Researcher: The binder covers a patch of strands and loops on a lipid/polyisoprenoid-binding YceI-like domain-containing protein from Bacillota. It is a helical minibinder of 78 residues.

The target sequence: MWNRSYNVIMRTPIGARYGTVSVTVDNSTISGMLDILKKANPFHGNINKKGDCRIKGELTTLMRTIPYNATGRITKEALVLKLKGERESFEITGTVSAPIPVKEQII

The starting binder: SEERQVLLFAEFALQDAAFESSPEQQRRKFREIQREFRRMLRRLRRRGASEATLRRLEREFRRMEDRMLLIMAQAEQQ

Predicted starting complex, target first:
């Protein structure tokens, strides 16, 4: 079991959007949160030992909910995902966020 | 389609603007979104979109704006 956070860019036909992804990987399962468009959007799926994954989730906007399937690769260092909804596709790429050293910052 | 892309742009951009923490940033982004939306409609007109299509897109955009403005007004009362 491991978890990571990533700073991500979602590329759409209409421009880039920025956010974060957090994941928890437990054996062959992956779950997490895509924080984009100012909303936290949970997802879940499966992942192999090489990091190849198949994910399902929803993007929630003020107007609607957009269900998607995603495929790609998530490793401890980076992620690449292609999200496919009913009519559109988006690409998400990201790199792991460095954790802030908590011990040295506590007085 | 390009029509769907225009509506997707408006939806995503207005959502980002509605949740900006600074009213100054909200207003700036709102104006930028309006300008970009009008540029998109001009491009569609040049490519042969009918006036009925353009008016429909304008109505959809106005509905999204109204929803964003409502959300912004509710947040101010907190």
């Amino acid at each position: 079991m491991w978890n990571r956070s990533y700073n991500v860019i979602m590329r759409t036909p209409i421009g880039a959007r920025y956010g974060t992804v957090s994941v928890t990987v437990d054996n062959s399962t992956i779950s997490g949160m895509l924080d984009i468009l100012k909303k936290a959007n949970p997802f879940h799926g499966n992942i192999n030992k090489k990091g190849d994954c198949r994910i399902k989730g929803e993007l929630t906007t003020l107007m609607r909910t957009i269900p998607y399937n995603a495929t790609g690769r998530i490793t401890k260092e980076a992620l690449v995902l292609k999200l496919k909804g009913e009519r559109e596709s988006f690409e998400i790429t990201g790199t792991v966020s460095a954790p802030i050293p908590v011990k040295e910052q506590i007085i | 389609s390009e029509e769907r892309q225009v509506l997707l742009f408006a939806e995503f951009a207005l959502q980002d603007a509605a949740f900006e923490s600074s009213p100054e940033q909200q207003r700036r982004k709102f104006r930028e979104i309006q300008r970009e939306f009008r540029r998109m409609l001009r491009r569609l007109r040049r490519r042969g979109a009918s006036e009925a299509t353009l008016r429909r897109l304008e109505r959809e955009f106005r509905r999204m704006e109204d929803r964003m403005l409502l959300i912004m007004a509710q947040a101010e009362q907190q």

What does that surface offer?

Modeller: Nonpolar side chains such as Met10, Ile14, Leu37, Leu62 and Phe90, alongside positively charged Arg17, Lys38, Lys39 and Arg64. The binder's first helix makes most of the contacts, with help from the third. Every structure and outcome here is a computed prediction, not a measurement.

Researcher: Each round makes substitutions in the template, the best binder so far, and is compared with it. Would Asp16Lys be considered affinity-maturing?

Modeller: No, it sharply erodes predicted affinity. Asp16, on the first helix, forms a salt bridge with the target's Arg17 and a backbone hydrogen bond to its Lys38. The variant has no reliable placement, plausibly because lysine brings positive charge to an already positive spot.

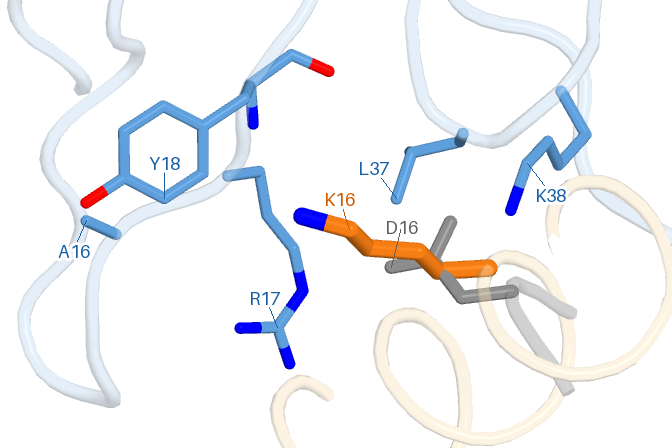
Asp16Lys overlaid on the template's pose near target Arg17, Leu37 and Lys38, with the old side chain gray, the new one orange and target residues blue. The close-ups each come from a single predicted structure, whose polar contacts are dashed; a bond that most other predictions lack is treated as absent in the text.

Researcher: How would you rate Glu11Lys+Phe12Tyr for affinity?

Modeller: Strongly negative, most likely. The binder's Glu11 pairs with target Arg64 and hydrogen-bonds to Thr61, while its Phe12 rests against Met10, Leu37, Thr61 and Phe90. No dependable complex emerges. Either the reversed charge or a hydroxyl in greasy surroundings could be responsible.

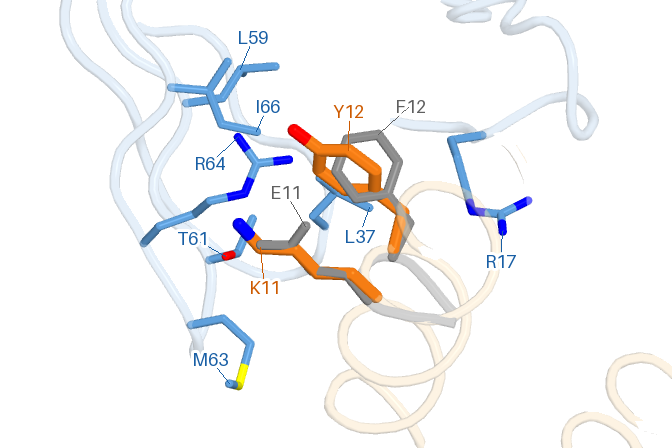
Glu11Lys+Phe12Tyr overlaid on the template's pose near target Leu37, Thr61 and Arg64.

Researcher: For binding, is Phe12Ile+Gln15Pro an upgrade or a downgrade?

Modeller: A large predicted downgrade, with no convincing pose. Gln15, a helical turn beyond Phe12, hydrogen-bonds to the target backbone at Leu37 and Leu62. Proline cannot replace those bonds and tends to kink helices, while isoleucine lacks the broad ring. Their effects cannot be separated.

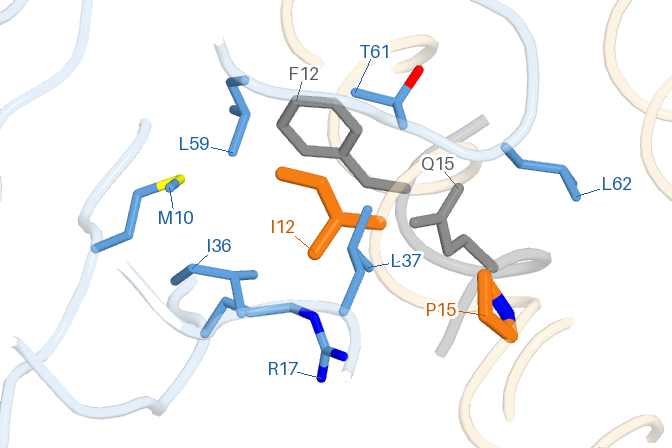
Phe12Ile+Gln15Pro with target Met10, Leu37, Thr61 and Leu62.

Researcher: Does Glu11Phe+Gln15Glu improve complementarity?

Modeller: No, modelled binding worsens greatly, and the binder's position becomes uncertain. Phenylalanine cannot form a salt bridge with target Arg64. Glutamate resembles glutamine in shape but lacks its hydrogen-bond-donating amide, so it may suit the target's backbone poorly.

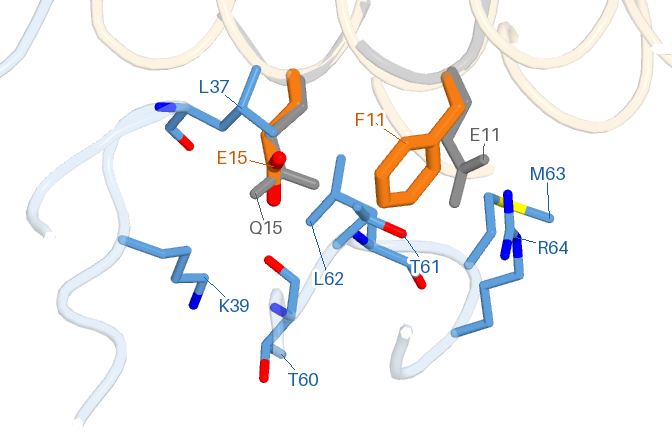
Glu11Phe+Gln15Glu overlaid on the template's pose near target Leu37, Thr61, Leu62 and Arg64.

Researcher: Is Asp16Ala expected to enhance or reduce affinity?

Modeller: Expected to do neither, so the template stays. Alanine gives up the bridge to target Arg17 and simply touches Lys38. Elsewhere, the binder's Phe9 gains contact with Thr12 and Pro13, while its Arg67 loses a hydrogen bond to Leu62. The bridge appears dispensable, suggesting that lysine's problem is its charge or bulk.

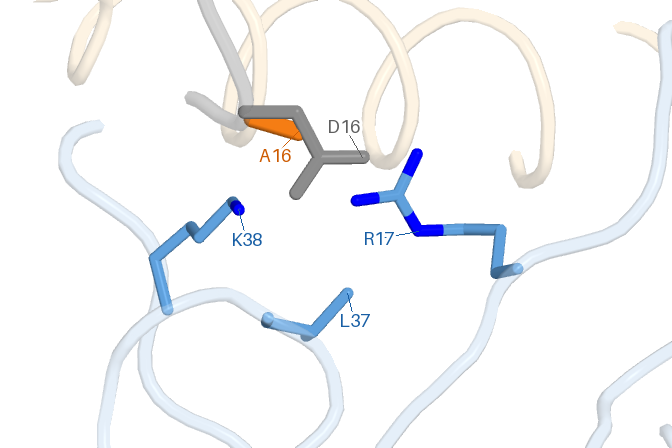
Asp16Ala with target Arg17, Leu37 and Lys38.

Researcher: Would Phe12Leu mature affinity?

Modeller: No, predicted affinity erodes, and the pose is no longer trustworthy. Leucine is still hydrophobic, but probably too small to span the target's Met10, Leu37 and Phe90 as the ring does.

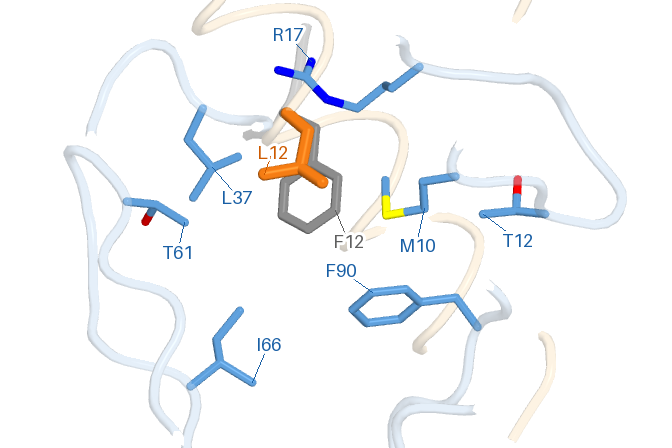
Phe12Leu with target Met10, Leu37, Thr61 and Phe90.

Researcher: Is Glu11Ala positive, negative or null for affinity?

Modeller: Very negative, most likely, with no well-defined complex. Alanine cannot supply the bridge to target Arg64, the bond to Thr61 or the same reach toward Met63. Since it adds neither bulk nor opposing charge, the glutamate's own interactions seem to matter.

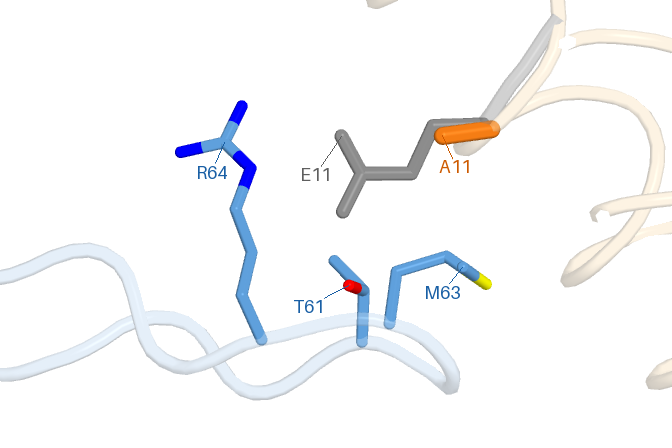
Glu11Ala overlaid on the template's pose near target Thr61, Met63 and Arg64.

Researcher: And Phe12Glu, upgrade or downgrade?

Modeller: A steep downgrade in predicted binding, again without a credible pose. It removes the ring and puts a carboxylate among the target's Met10, Leu37 and Phe90, where shedding water would presumably be costly.

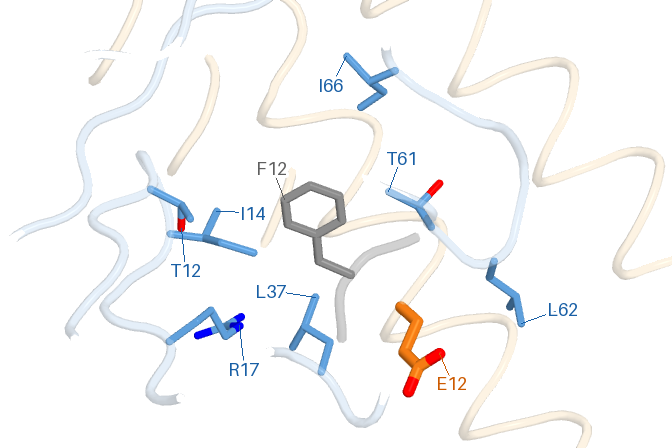
Phe12Glu with target Arg17, Leu37, Thr61 and Ile66.

Researcher: Does Phe19Tyr improve the fit at the interface?

Modeller: Yes, predicted binding improves greatly, and this becomes the template. Phe19, late in the first helix, lies against the target's Lys38, Lys39 and Leu62. Tyrosine keeps both lysine contacts and adds a hydrogen bond to Lys39, while the binder's Leu14 picks up Leu62. A ring with a polar tip plausibly suits lysines, which have greasy stems and charged ends.

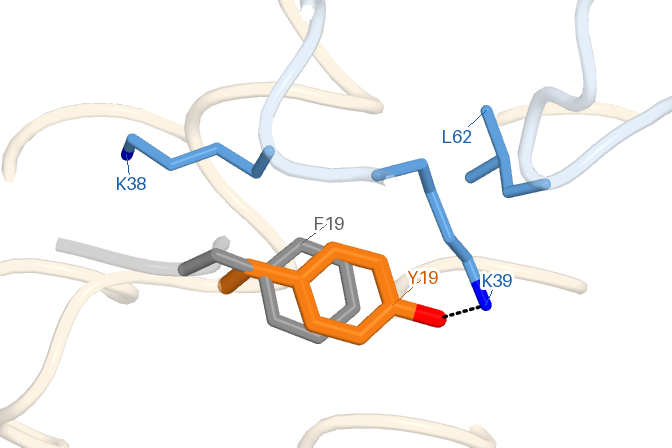
Phe19Tyr with target Lys38, Lys39 and Leu62.

Researcher: Should Lys29Gln+Met40Gln enhance or reduce affinity?

Modeller: Expected to be strongly enhancing, and both substitutions enter the template. They sit on the second helix, where neither original residue keeps steady contact with the target. Gln29 still makes none, but Gln40 meets the target's Pro13 and Ile14. The binder's Gln5 also gains a hydrogen bond to the Ser89 backbone, and its Phe9 reaches Met10. Wider coverage may explain the gain, though neither substitution can take sole credit.

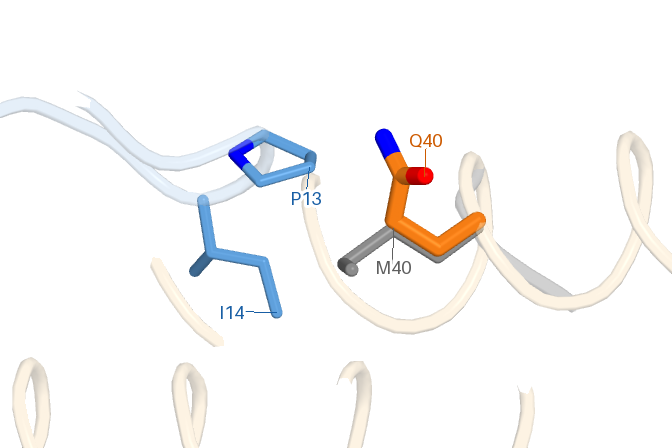
Met40Gln near target Pro13 and Ile14, with the old binder laid onto the new pose.

Researcher: Would Phe9Leu+Tyr19Phe count as affinity-maturing?

Modeller: No, predicted affinity drops heavily. The binder's Phe9 now touches target Met10, Thr12, Pro13, Ile14 and Phe90, whereas leucine keeps only Ile14. Restoring Phe19 removes the hydrogen bond to Lys39. That reverses an earlier gain, so the smaller residue at position 9 need not explain the whole loss.

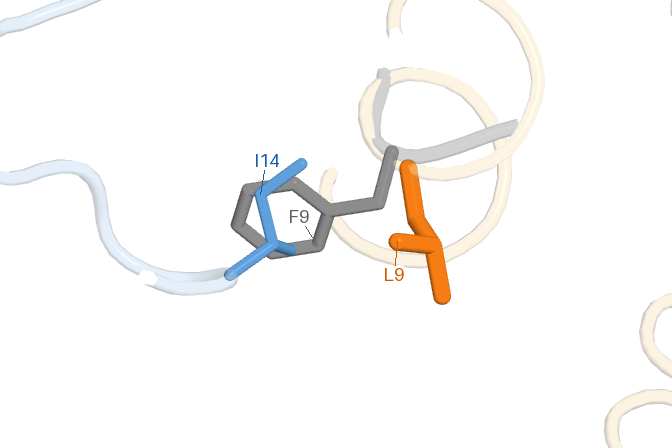
Phe9Leu near target Ile14, with the old binder laid onto the new pose.

Researcher: How do you rate Ser21Asp for affinity?

Modeller: Strongly negative, most likely. Position 21 lies in the loop after the binder's first helix, and neither residue makes sustained contact with the target. The contacts do not explain this result, though the loop's shape might be affected.

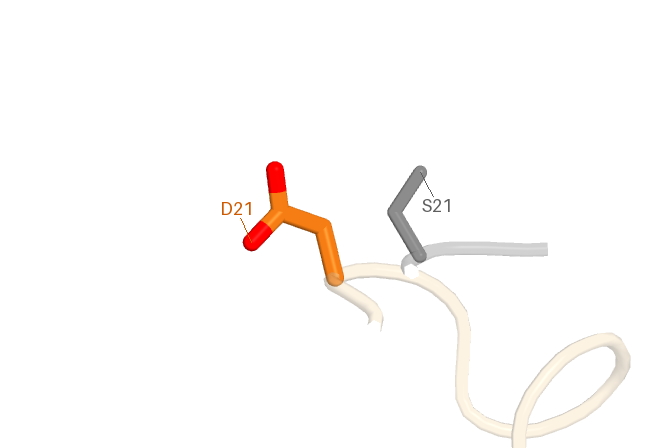
Ser21Asp, with no target residue close enough to be drawn.

Researcher: Is Glu11Arg+Ala13Leu an upgrade or a downgrade?

Modeller: A major predicted downgrade, leaving no reliable pose. Arginine would put a positive charge where Glu11 pairs with target Arg64. The binder's Ala13 only grazes the target's Ile14 and Arg17, and leucine might crowd them, but losing Glu11 could be enough by itself.

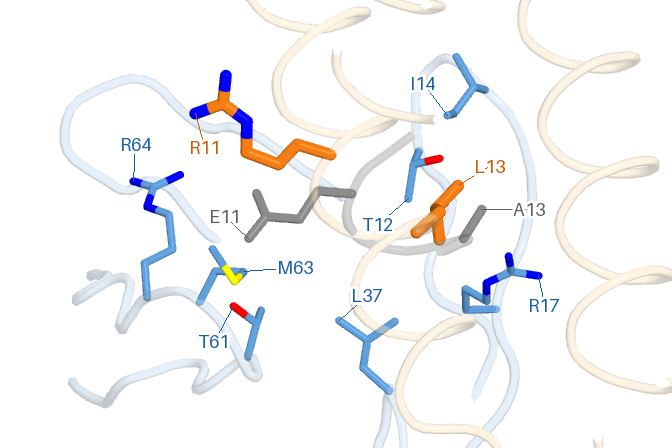
Glu11Arg+Ala13Leu with target Ile14, Arg17, Thr61 and Arg64.

Researcher: Does Glu36Leu+Ala75Arg improve complementarity?

Modeller: Yes, modelled binding improves, and both are carried into the template. Position 36, on the second helix, touches target Ile14 before and after, but leucine is probably a better partner for that hydrocarbon than a charged glutamate. Position 75, on the third helix, has no lasting target contact either way, although an indirect contribution remains possible.

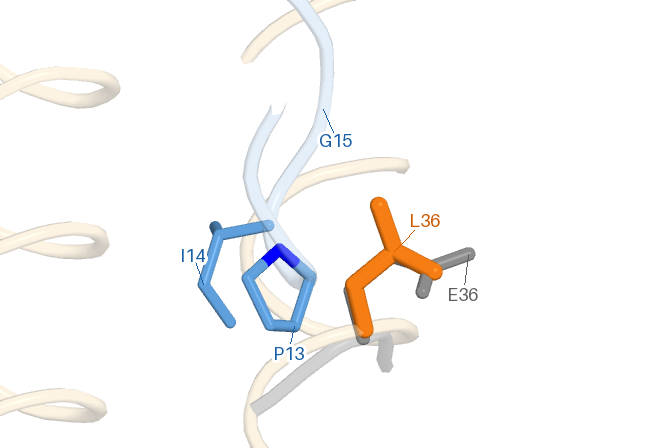
Glu36Leu with target Pro13, Ile14 and Gly15.

Researcher: What is expected of Glu20Asp+Phe37Ala, enhancing or reducing?

Modeller: Expected to be reducing. The binder's loop residue Glu20 just brushes target Lys38, and the shorter aspartate loses that contact. Position 37, on the second helix, only skims target Ile14 with either side chain. The binder's Leu14 and Arg67 both leave Leu62, although its Tyr19 and Met68 arrive there. Removing the ring may loosen the binder's own packing, but the contacts give no clear cause.

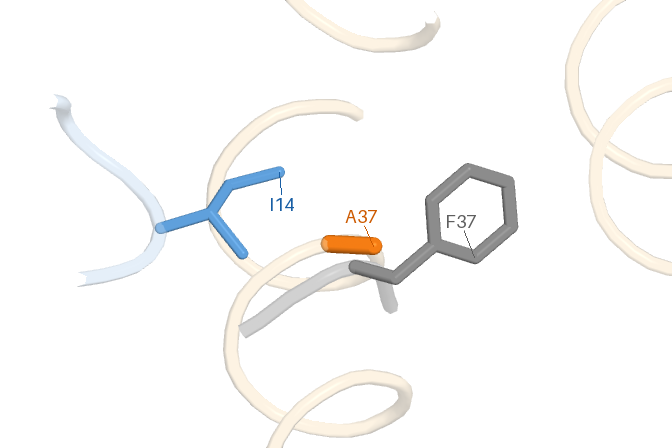
Phe37Ala with target Ile14.

Researcher: Would Leu8Val+Phe37Ile mature affinity?

Modeller: No, computed affinity falls steeply. Valine retains Leu8's contact with target Glu88, and Ile37 makes firmer contact with Ile14. However, the binder's Phe9 loses Met10, its Phe12 loses Leu59 and its Leu14 loses Leu62. Both new residues branch close to the backbone, which helices tend to disfavor, so they may subtly shift the binding face.

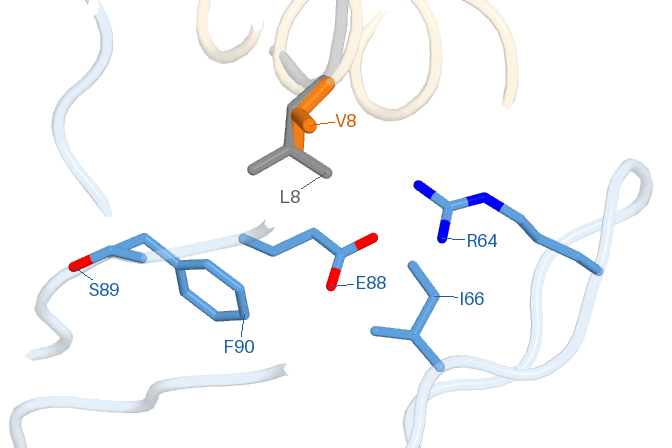
Leu8Val with target Arg64, Ile66, Glu88 and Phe90.

Researcher: Is Gln15Ile+Arg67Met positive, negative or null for affinity?

Modeller: Negative, most likely. Ile15 touches the target's Thr61 and Met63 but forfeits glutamine's backbone hydrogen bonds to Leu37 and Leu62. On the third helix, Met67 keeps arginine's contact with Met63 and drops Leu62. The binder's Glu11 also loses its bond to Thr61. New nonpolar contacts, including binder Leu8 against target Ile66 and Phe90, apparently fail to compensate.

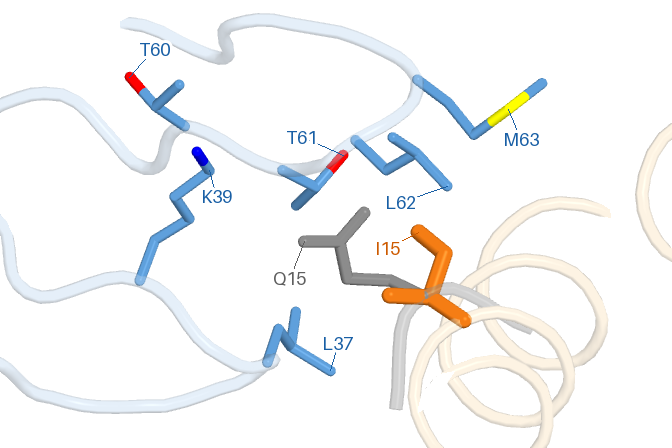
Gln15Ile with target Leu37, Thr61, Leu62 and Met63.

Researcher: Is Glu11Lys+Asp16Ile an upgrade or a downgrade for binding?

Modeller: A large predicted downgrade, with no dependable placement. In this template, Asp16 pairs with the target's Arg17 and Lys38, and Glu11 with Arg64. Neither replacement can form those bridges. Since alanine is tolerated at 16 in the starting binder but not at 11, Glu11Lys is the likelier cause, though isoleucine may contribute.

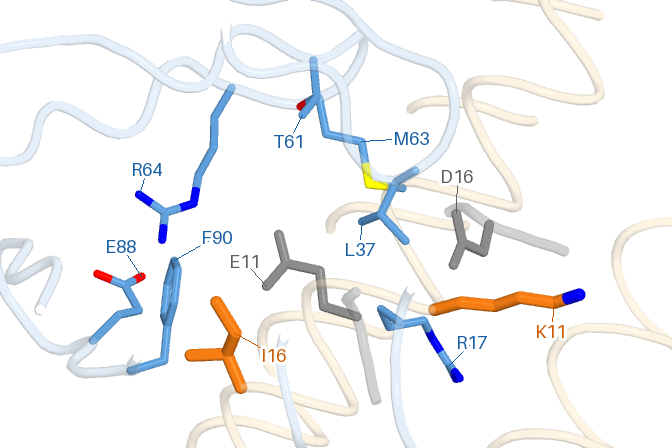
Glu11Lys+Asp16Ile with target Arg17, Leu37, Thr61 and Arg64.

Researcher: Which design comes out best overall?

Modeller: The one carrying Phe19Tyr+Lys29Gln+Glu36Leu+Met40Gln+Ala75Arg. It is predicted to bind far better than the starting binder, with a confidently modelled interface.

Its sequence: SEERQVLLFAEFALQDAAYESSPEQQRRQFREIQRLFRRQLRRLRRRGASEATLRRLEREFRRMEDRMLLIMAQREQQ

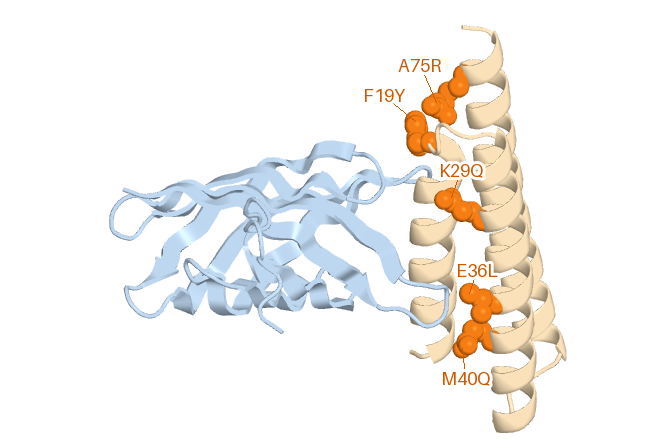
The final complex, with the target pale blue, the binder pale orange and side chains that differ from the start as orange spheres.

Researcher: So what does this target want from a binder?

Modeller: The predictions favor a first helix with phenylalanine at 12 against the target's Met10, Leu37 and Phe90, and glutamate at 11 facing Thr61 and Arg64. They also support phenylalanine at 9 over the Pro13 loop and glutamine at 15 bonding to the target backbone, though those positions are only varied alongside others. Tyrosine is preferred at 19 beside Lys38 and Lys39, but its hydrogen bond is absent from the final model and may not be the whole reason.

Around that core, the favored designs bring Leu36 and Gln40 against the target's Ile14 and Pro13, each introduced with a partner substitution, while the binder's Met64, Arg67 and Ile71 cover Leu62 and Met63. Position 16 accepts aspartate or alanine. The predictions argue against lysine there, replacing Glu11, and shrinking or charging Phe12. They also disfavor aspartate at 21 and the variants that replace the binder's Phe37, so having little target contact does not make a position safe to change.